# Designing a minibinder against a DUF2808 domain protein

A phenylalanine stands on a short helix near the C-terminus of our target, a DUF2808 domain-containing protein from Verrucomicrobiota. Beside it lie a leucine, a tryptophan and proline-rich loops. The binder is a helical miniprotein of 65 residues. All structures and binding effects here are computed, and none is measured.

Target sequence: MNFIHSLAHNLRLALCYAGLPRKSFFMRLPALLLALTLGSTSAFAGGIEVVRLLPEYMPAASFMRVSEYFNGKENTRGATILRTQPASREGFYFNLRTKSDTAIEVAWIELQIITPVSPEARTESFAISLPRGSHLTRFGLTGKDWPSPQARPVAWKIRLLSADGAELATQQSFLWSKPDASAPAPKKAE

Starting binder: MSNAERGKMVAYNLRKMLAEGNSTEEEVRALEEEGERVIADPQAREEVRYFLGILRELARRRAAQ

Backbone model:
Amino acid sequence: MNFIHSLAHNLRLALCYAGLPRKSFFMRLPALLLALTLGSTSAFAGGIEVVRLLPEYMPAASFMRVSEYFNGKENTRGATILRTQPASREGFYFNLRTKSDTAIEVAWIELQIITPVSPEARTESFAISLPRGSHLTRFGLTGKDWPSPQARPVAWKIRLLSADGAELATQQSFLWSKPDASAPAPKKAE
Amino acid sequence: MSNAERGKMVAYNLRKMLAEGNSTEEEVRALEEEGERVIADPQAREEVRYFLGILRELARRRAAQ
């Protein structure tokens, strides 16, 4: 109990401090573009390609469009938006652009993530349909499931799964890496 | 151990240190030196450097108490 509370408290304080200089909504783009060039994974079974994955915090205002003022409905501009807290728009999102050779009517996004408030990974699953061609899916930990705009995930792994559970694509952060389970503690003297 | 496996160990140790929250400045520096030695990928280096900075600040604050 104290271990988990200590982690959440320390990470929240430190992440808040680390994020304070970055006030501008427009200043996040360069780092995200660099991430794309290094993390791309070729499509596997099913003929699907991850074109881009942009993890980023998104405030509620970033989802507002003028049409909503007139009709009261969120305008997603054709993107699929999936939230762990449907009533809360603000949160940390993984903005996934895919290109699929075929329409995939039943698929799943599995997100495994270690958040600043918990050292244990949590798993979120999102049901999705993917059209043929290019498509943007924004999925995120929203509302009470994310501690602050300045927080970043500690580690994450995303799998795109077919209806029968086959892995169509995968991406992960570096801190998701685990050593080989057989890797020893310090090697004994030779 | 290959540099790839050593890099995975850096990632694993960093996650553990973040979870425990009680790292010393010396432990943070040692992990930083290993990471810089074995991690070549720029994105991985940026990610590791970011979280090491957080641990360093936490260690500095604890030492000042």
């Amino acid at each position: 109990m104290n271990f988990i509370h200590s982690l959440a408290h320390n990470l929240r304080l430190a992440l808040c401090y680390a994020g304070l200089p970055r006030k501008s909504f427009f200043m996040r783009l360069p780092a995200l573009l660099l991430a794309l060039t290094l993390g791309s994974t070729s499509a596997f079974a099913g003929g699907i390609e991850v074109v881009r994955l942009l993890p980023e915090y998104m405030p509620a205002a970033s989802f507002m469009r003028v049409s909503e003022y007139f009709n009261g409905k969120e305008n997603t501009r054709g993107a699929t938006i999936l939230r762990t807290q449907p009533a809360s728009r603000e949160g940390f999102y993984f903005n996934l652009r895919t290109k699929s050779d075929t329409a995939i009517e039943v698929a799943w996004i599995e997100l495994q993530i270690i958040t600043p408030v918990s050292p244990e990974a949590r798993t979120e699953s999102f049901a999705i349909s993917l059209p043929r061609g290019s498509h943007l899916t924004r999925f995120g930990l929203t509302g009470k499931d994310w501690p602050s705009p300045q927080a970043r995930p500690v580690a994450w792994k995303i799998r795109l799964l077919s209806a029968d559970g086959a892995e169509l694509a995968t991406q992960q952060s570096f801190l998701w890496s685990k050593p080989d389970a057989s890797a020893p503690a310090p090697k004994k003297a030779e | 151990m290959s540099n790839a496996e050593r890099g995975k160990m850096v990632a694993y140790n960093l996650r553990k240190m973040l979870a425990e929250g009680n790292s010393t400045e010396e432990e943070v520096r040692a992990l930083e030196e290993e990471g810089e030695r074995v991690i070549a990928d720029p994105q991985a280096r940026e990610e590791v450097r970011y979280f090491l900075g957080i641990l360093r600040e936490l260690a500095r604050r604890r030492a000042a108490q």

At the outset, the binder's Ala11, Ile39, Ala44 and Val48 gather around that phenylalanine, the target's Phe174. Helix 1 of the binder follows the target from Leu175 to Asp180, while helix 3 reaches the target's Arg152 and Val154. Every mutation is made in the binder, and each mutant is compared with the incumbent, the best design so far.

## 1. Positions 9 and 30

Changing methionine 9 to arginine and alanine 30 to glutamate is predicted to boost binding. In helix 1, Met9 rests only on the target's Pro179. Arg9 keeps that contact, reaches the target's Ala185 and Pro186, and hydrogen bonds to the backbone of Ala183. Position 30, in helix 2, makes no lasting contact either way, so arginine is the likelier contributor, though this pair cannot establish it. Both mutations are carried forward.

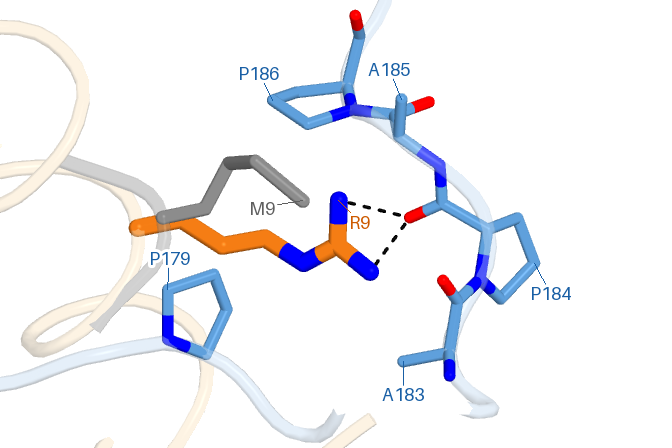
Methionine 9 to arginine beside the target's Pro179 and Ala183 to Pro186, with the old side chain gray, the new one orange and target residues blue. Here and below, any dashes link polar atoms that lie close in one sampled model; the text goes by what most predictions agree on, which may be fewer bonds.

## 2. Positions 5 and 19

Glutamate 5 to serine with alanine 19 to lysine gives a large predicted loss. Both lie in helix 1. Ser5 still hydrogen bonds to the target's Asp180 but gives up glutamate's packing on Pro179. Lys19 settles against the target's Pro119, which alanine only grazes. The binder shifts, and its Leu14 leaves the target's Leu175. Either mutation could be responsible, and neither is kept.

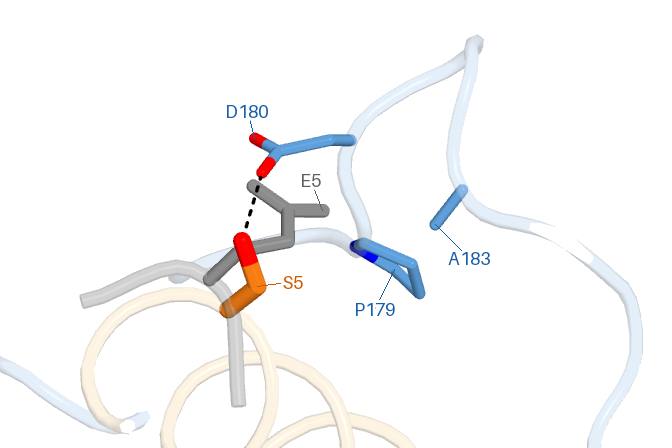
Glutamate 5 to serine, with the target's Pro179, Asp180 and Ala183.

## 3. Position 19

Alanine 19 to arginine, alone, is predicted to diminish binding sharply. Arg19 packs against the target's Glu120 and the binder again moves. Its Leu18 gains the target's Pro119, while its Leu14 loses Leu175. A long side chain here may favor a pose that the rest of this interface fits poorly. The incumbent stands.

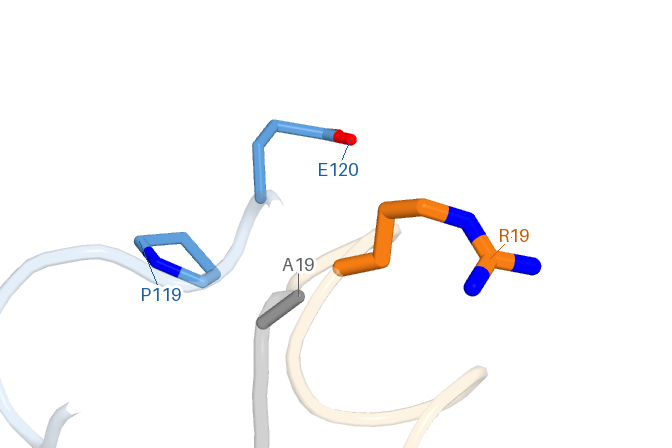
Alanine 19 to arginine, near the target's Pro119 and Glu120.

## 4. Position 47

Mutating glutamate 47 to lysine is predicted to be very damaging. From helix 3, Glu47 packs on the target's Phe174 and Leu175 and hydrogen bonds to their backbone. A carboxylate suits the free amide groups at the start of a helix, whereas lysine cannot accept such bonds. This probably explains why the mutant has no reliable placement on the target. Glutamate stays.

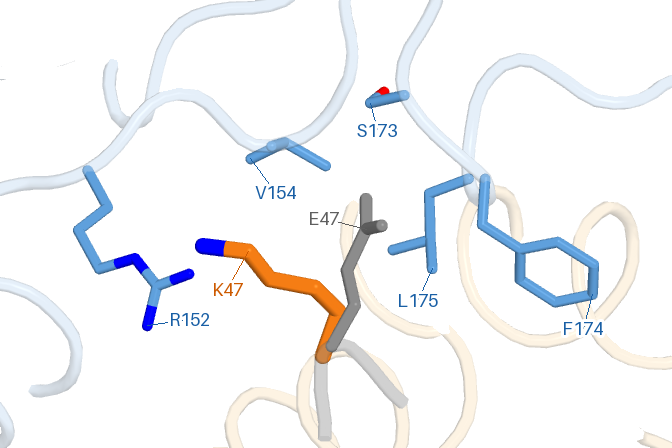
Glutamate 47 to lysine, overlaid on the earlier pose, with the target's Ser173, Phe174 and Leu175.

## 5. Positions 7 and 13

With glycine 7 to tyrosine and asparagine 13 to arginine, both in helix 1, predicted affinity decreases greatly. Tyr7 packs on the target's Phe174, which glycine scarcely reaches, while Arg13 loses asparagine's faint contact with the target's Pro186. The binder's Arg15 also gives up its hydrogen bond to the target's Ser177 backbone. Added packing may not repay that loss, but the two mutations cannot be separated. Both are dropped.

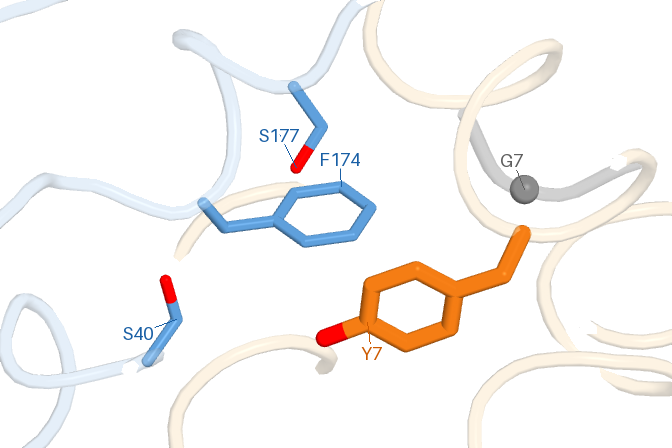
Glycine 7 to tyrosine, with the target's Ser40, Phe174 and Ser177.

## 6. Positions 19 and 51

Combining alanine 19 to arginine with phenylalanine 51 to leucine is predicted to be advantageous. Arg19 again meets the target's Glu120, and Leu51 in helix 3 covers the target's Val154 and Leu175, as phenylalanine does. The pose shifts, bringing the binder's Arg15 onto the target's Trp176 and its Leu18 onto Pro119 and Val154, although Leu14 leaves Leu175.

This mutant differs from mutant 3 only at position 51, so leucine makes the difference when Arg19 is present. Perhaps the smaller side chain lets the shifted binder seat properly. Leucine is not tested alone, and both mutations enter the incumbent.

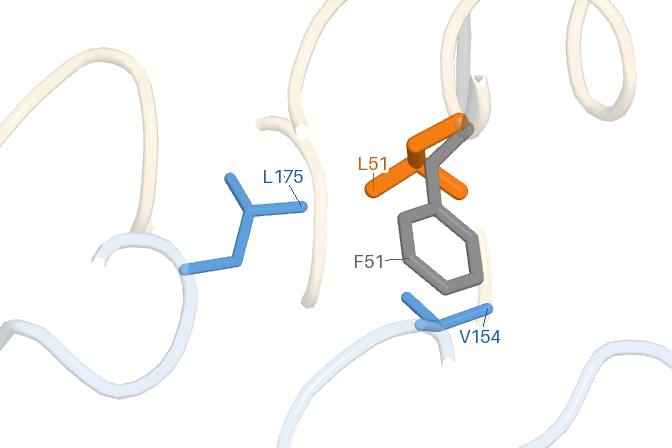
Phenylalanine 51 to leucine, with the old binder overlaid on the new pose, beside the target's Val154 and Leu175.

## 7. Position 47

On this new background, glutamate 47 to lysine is predicted to be severely harmful. Glu47 retains its backbone bonds to the target's Phe174 and Leu175 in the incumbent and also touches Ser173. With lysine, the binder's position is again uncertain, suggesting that both poses rely on the same acidic anchor. The mutation is discarded.

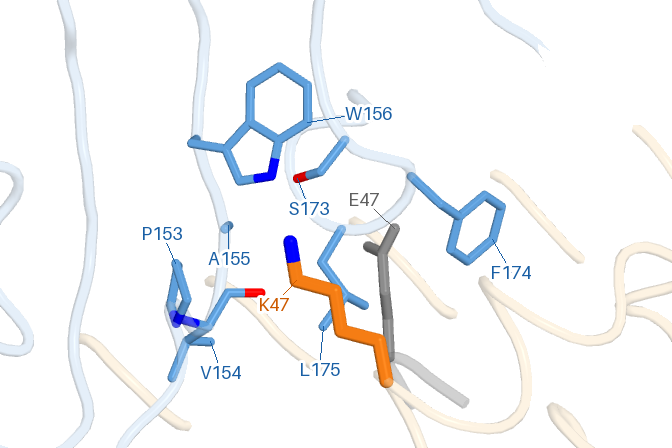
Glutamate 47 to lysine, overlaid on the earlier pose, with the target's Pro153 to Trp156 and Ser173 to Leu175.

## 8. Position 9

Reverting arginine 9 to methionine produces a large predicted loss. Arg9 hydrogen bonds to the backbone of the target's Ala183 and Pro184, which methionine's side chain cannot do. Met9 keeps only the target's Pro179, the binder moves, and its Glu5 slips off that proline. This single mutation shows that arginine matters in the present design, so it stays.

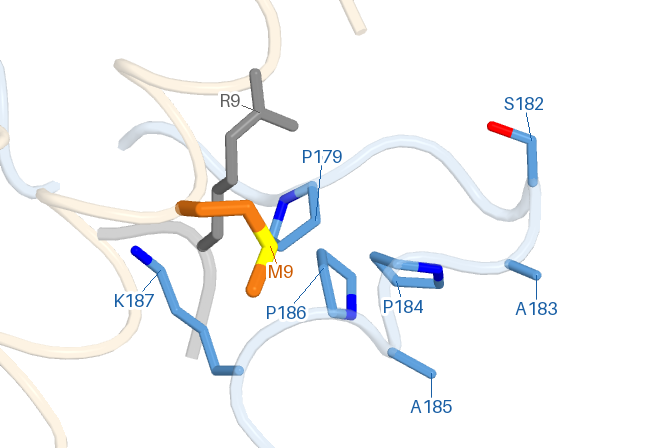
Arginine 9 to methionine, with the target's Pro179 and Ser182 to Lys187.

## 9. Positions 15 and 50

Arginine 15 to lysine plus tyrosine 50 to phenylalanine is predicted to diminish binding greatly. Arg15, in helix 1, bonds to the backbone of the target's Leu175 and Ser177. Tyr50, in helix 3, packs on the target's Pro116 and Arg152 and bonds to the latter's backbone. Lysine lacks arginine's branched set of donors, and phenylalanine lacks the hydroxyl. No dependable pose emerges, so we cannot tell which change costs more. Neither is retained.

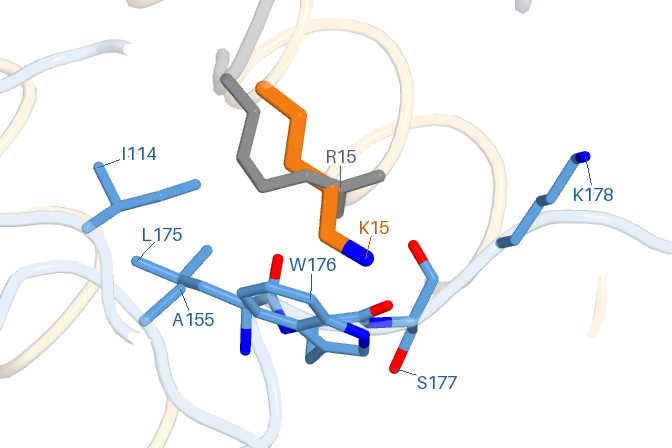
Arginine 15 to lysine, overlaid on the earlier pose, with the target's Leu175 to Lys178.

## 10. Position 30

Glutamate 30 to lysine is predicted to be harmless. Neither residue holds a contact with the target, which fits the indifference to charge reversal. The binder's Arg9 loses its touch on the target's Ala185 at no evident cost. With nothing gained, the incumbent keeps Glu30.

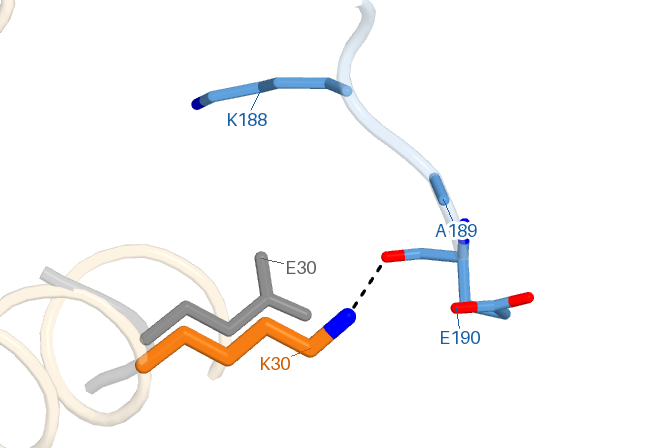
Glutamate 30 to lysine, with the target's Lys188, Ala189 and Glu190.

## 11. Positions 11 and 46

When we change alanine 11 to tyrosine and glutamate 46 to aspartate, predicted affinity decreases steeply. Ala11, in helix 1, fits against the target's Phe174 and Leu175, while Glu46, in helix 3, has no regular partner in this incumbent. The mutant cannot be placed with confidence. Crowding by tyrosine is the more plausible cause, though it is not isolated. Both mutations are set aside.

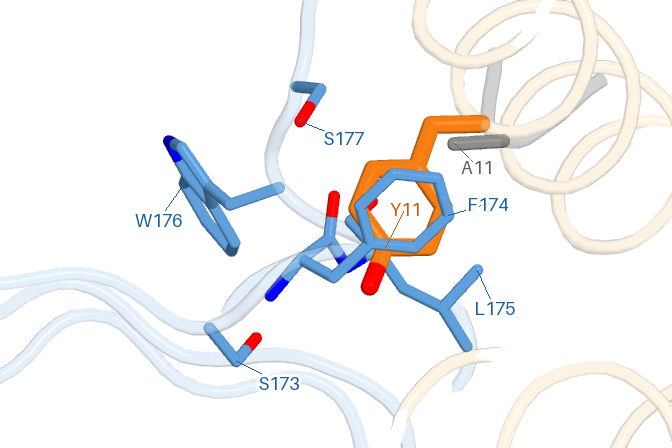
Alanine 11 to tyrosine, overlaid on the earlier pose, with the target's Ser173 to Ser177.

## 12. Position 18

Leucine 18 to tyrosine brings a predicted gain. Leu18, in helix 1, touches the target's Pro119 and Val154. Tyr18 keeps these, adds the target's Ile114, Pro116 and Ser118, and hydrogen bonds to the backbone of Thr115, Pro116 and Ser118. A ring tipped with a hydroxyl seems well matched to a loop offering both nonpolar surface and exposed backbone. The binder's Arg9 and Arg19 release the target's Ala185 and Glu120, respectively. This mutant becomes the incumbent.

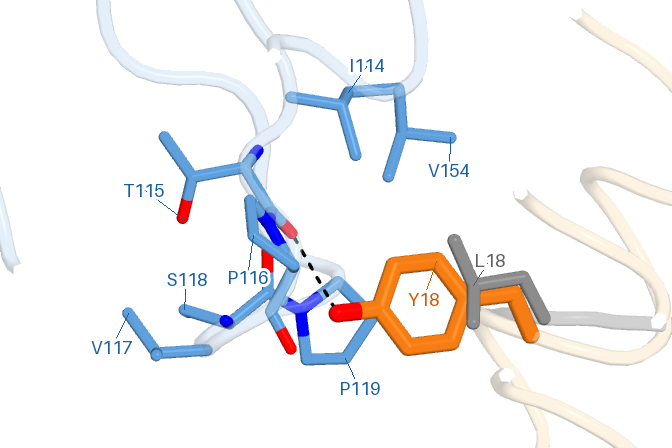
Leucine 18 to tyrosine, with the target's Ile114 to Pro119 and Val154.

## 13. Positions 18 and 49

Tyrosine 18 to asparagine with arginine 49 to tryptophan is predicted to be highly damaging. Asn18 only brushes the target's Ile114, Pro119 and Val154, and tyrosine's hydrogen bonds vanish. Trp49, in helix 3, finds the target's Ala8 where arginine has no partner. The binder shifts, and its Arg15 loses the bond to the target's Ser177. Asparagine is probably too short for the loop, though tryptophan may share the blame. Neither is adopted.

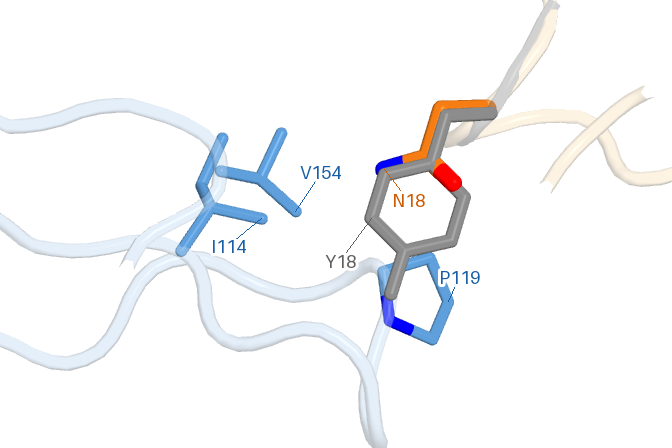
Tyrosine 18 to asparagine, with the old binder overlaid on the new pose, beside the target's Ile114, Pro119 and Val154.

## 14. Positions 6 and 9

Arginine 6 to histidine together with arginine 9 to methionine is predicted to be tolerated. Position 6, in helix 1, stays clear of the target. Met9 packs on the target's Pro179 and Pro184 but lacks arginine's bond to the Pro184 backbone. The contrast with mutant 8 suggests that Tyr18 now steadies the binder enough to make Arg9 dispensable, although His6 could also contribute. The incumbent is unchanged.

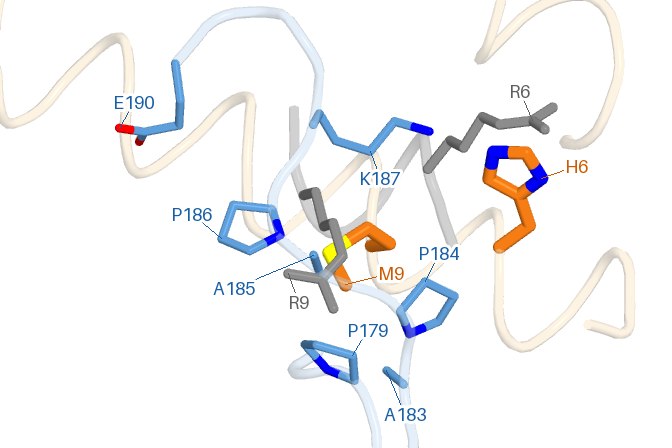
Arginine 9 to methionine and arginine 6 to histidine, with the target's Pro179 and Ala183 to Lys187.

## 15. Positions 8 and 43

Lysine 8 to arginine and glutamine 43 to glutamate leave predicted affinity about level. In helix 1, Arg8 preserves lysine's packing on the target's Ser177 and Lys178 and adds a salt bridge to Asp180. Position 43, in helix 3, has no persistent contact in either form. Salt bridges exposed to water often contribute little, which may apply here. The pair is not carried forward.

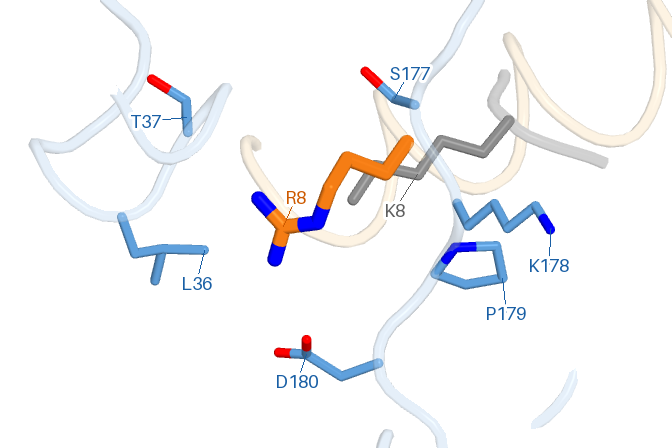
Lysine 8 to arginine, with the target's Ser177 to Asp180.

## 16. Position 46

Glutamate 46 to leucine is predicted to be neutral. In this incumbent Glu46 forms a salt bridge with the target's Arg152, and leucine replaces it with no stable contact. The bridge therefore appears to be worth little. Glu46 remains.

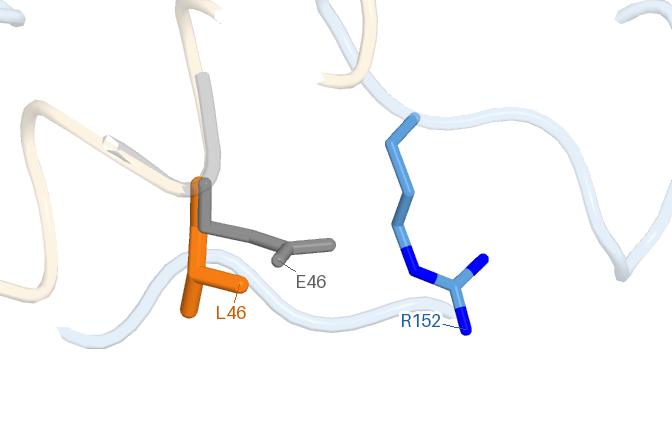
Glutamate 46 to leucine, with the target's Arg152.

## 17. Positions 47 and 54

Glutamate 47 to arginine with isoleucine 54 to proline is predicted to be very harmful. Glu47 bonds to the target's Ser173 and to the Phe174 and Leu175 backbone, and Ile54 packs on the target's Pro116. The mutant yields no trustworthy pose. Arginine repeats the charge reversal seen with lysine, and proline is likely to disrupt helix 3, so either could suffice. Both are rejected.

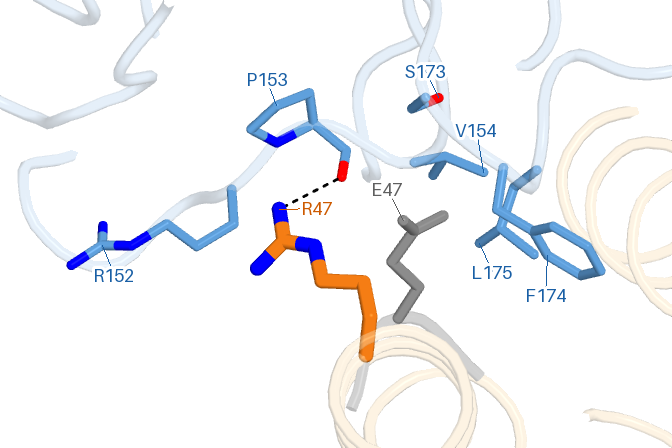
Glutamate 47 to arginine, with the target's Arg152 to Val154 and Ser173 to Leu175.

## The best design and what the target wants

The best design is mutant 12, which carries Arg9, Tyr18, Arg19, Glu30 and Leu51. Its interface is modelled with confidence, and its predicted binding is far better than that of the start.

Final binder: MSNAERGKRVAYNLRKMYREGNSTEEEVRELEEEGERVIADPQAREEVRYLLGILRELARRRAAQ

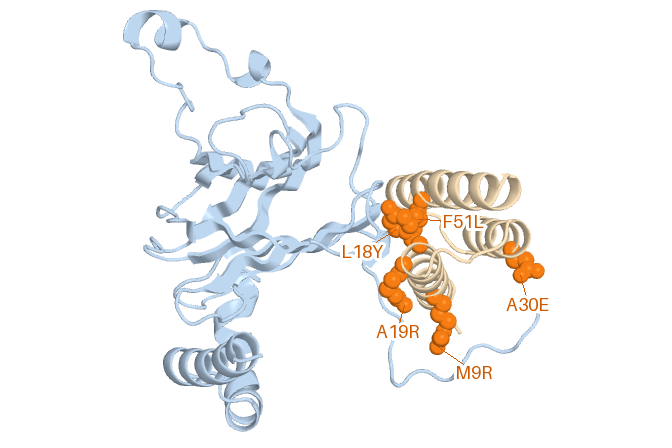
The whole final complex, with the target pale blue, the binder pale orange and the side chains changed from the start as orange spheres.

The predictions favor side chains that hydrogen bond to the target's exposed backbone while packing beside it. The clearest cases are the binder's Glu47, at the target's Phe174 and Leu175, and its Tyr18, at the target's Thr115 to Ser118. The binder's Arg15 and Tyr50 appear to act similarly, though they are tested only together. Arginine at binder position 9 is favored before Tyr18 arrives and seems optional afterward.

Around the target's Phe174, the favored design keeps the binder's small Ala11 and Ala44 and its aliphatic Ile39 and Val48. Over the target's Val154 and Leu175, leucine is preferred to phenylalanine at binder position 51, at least alongside Arg19.

The predictions argue against a positive charge at binder position 47 and a long basic residue at 19 while Phe51 remains. Less certainly, they disfavor bulk at 7 or 11, a short side chain at 18 and proline in helix 3. Charge at position 30 and salt bridges from positions 8 and 46 make little predicted difference.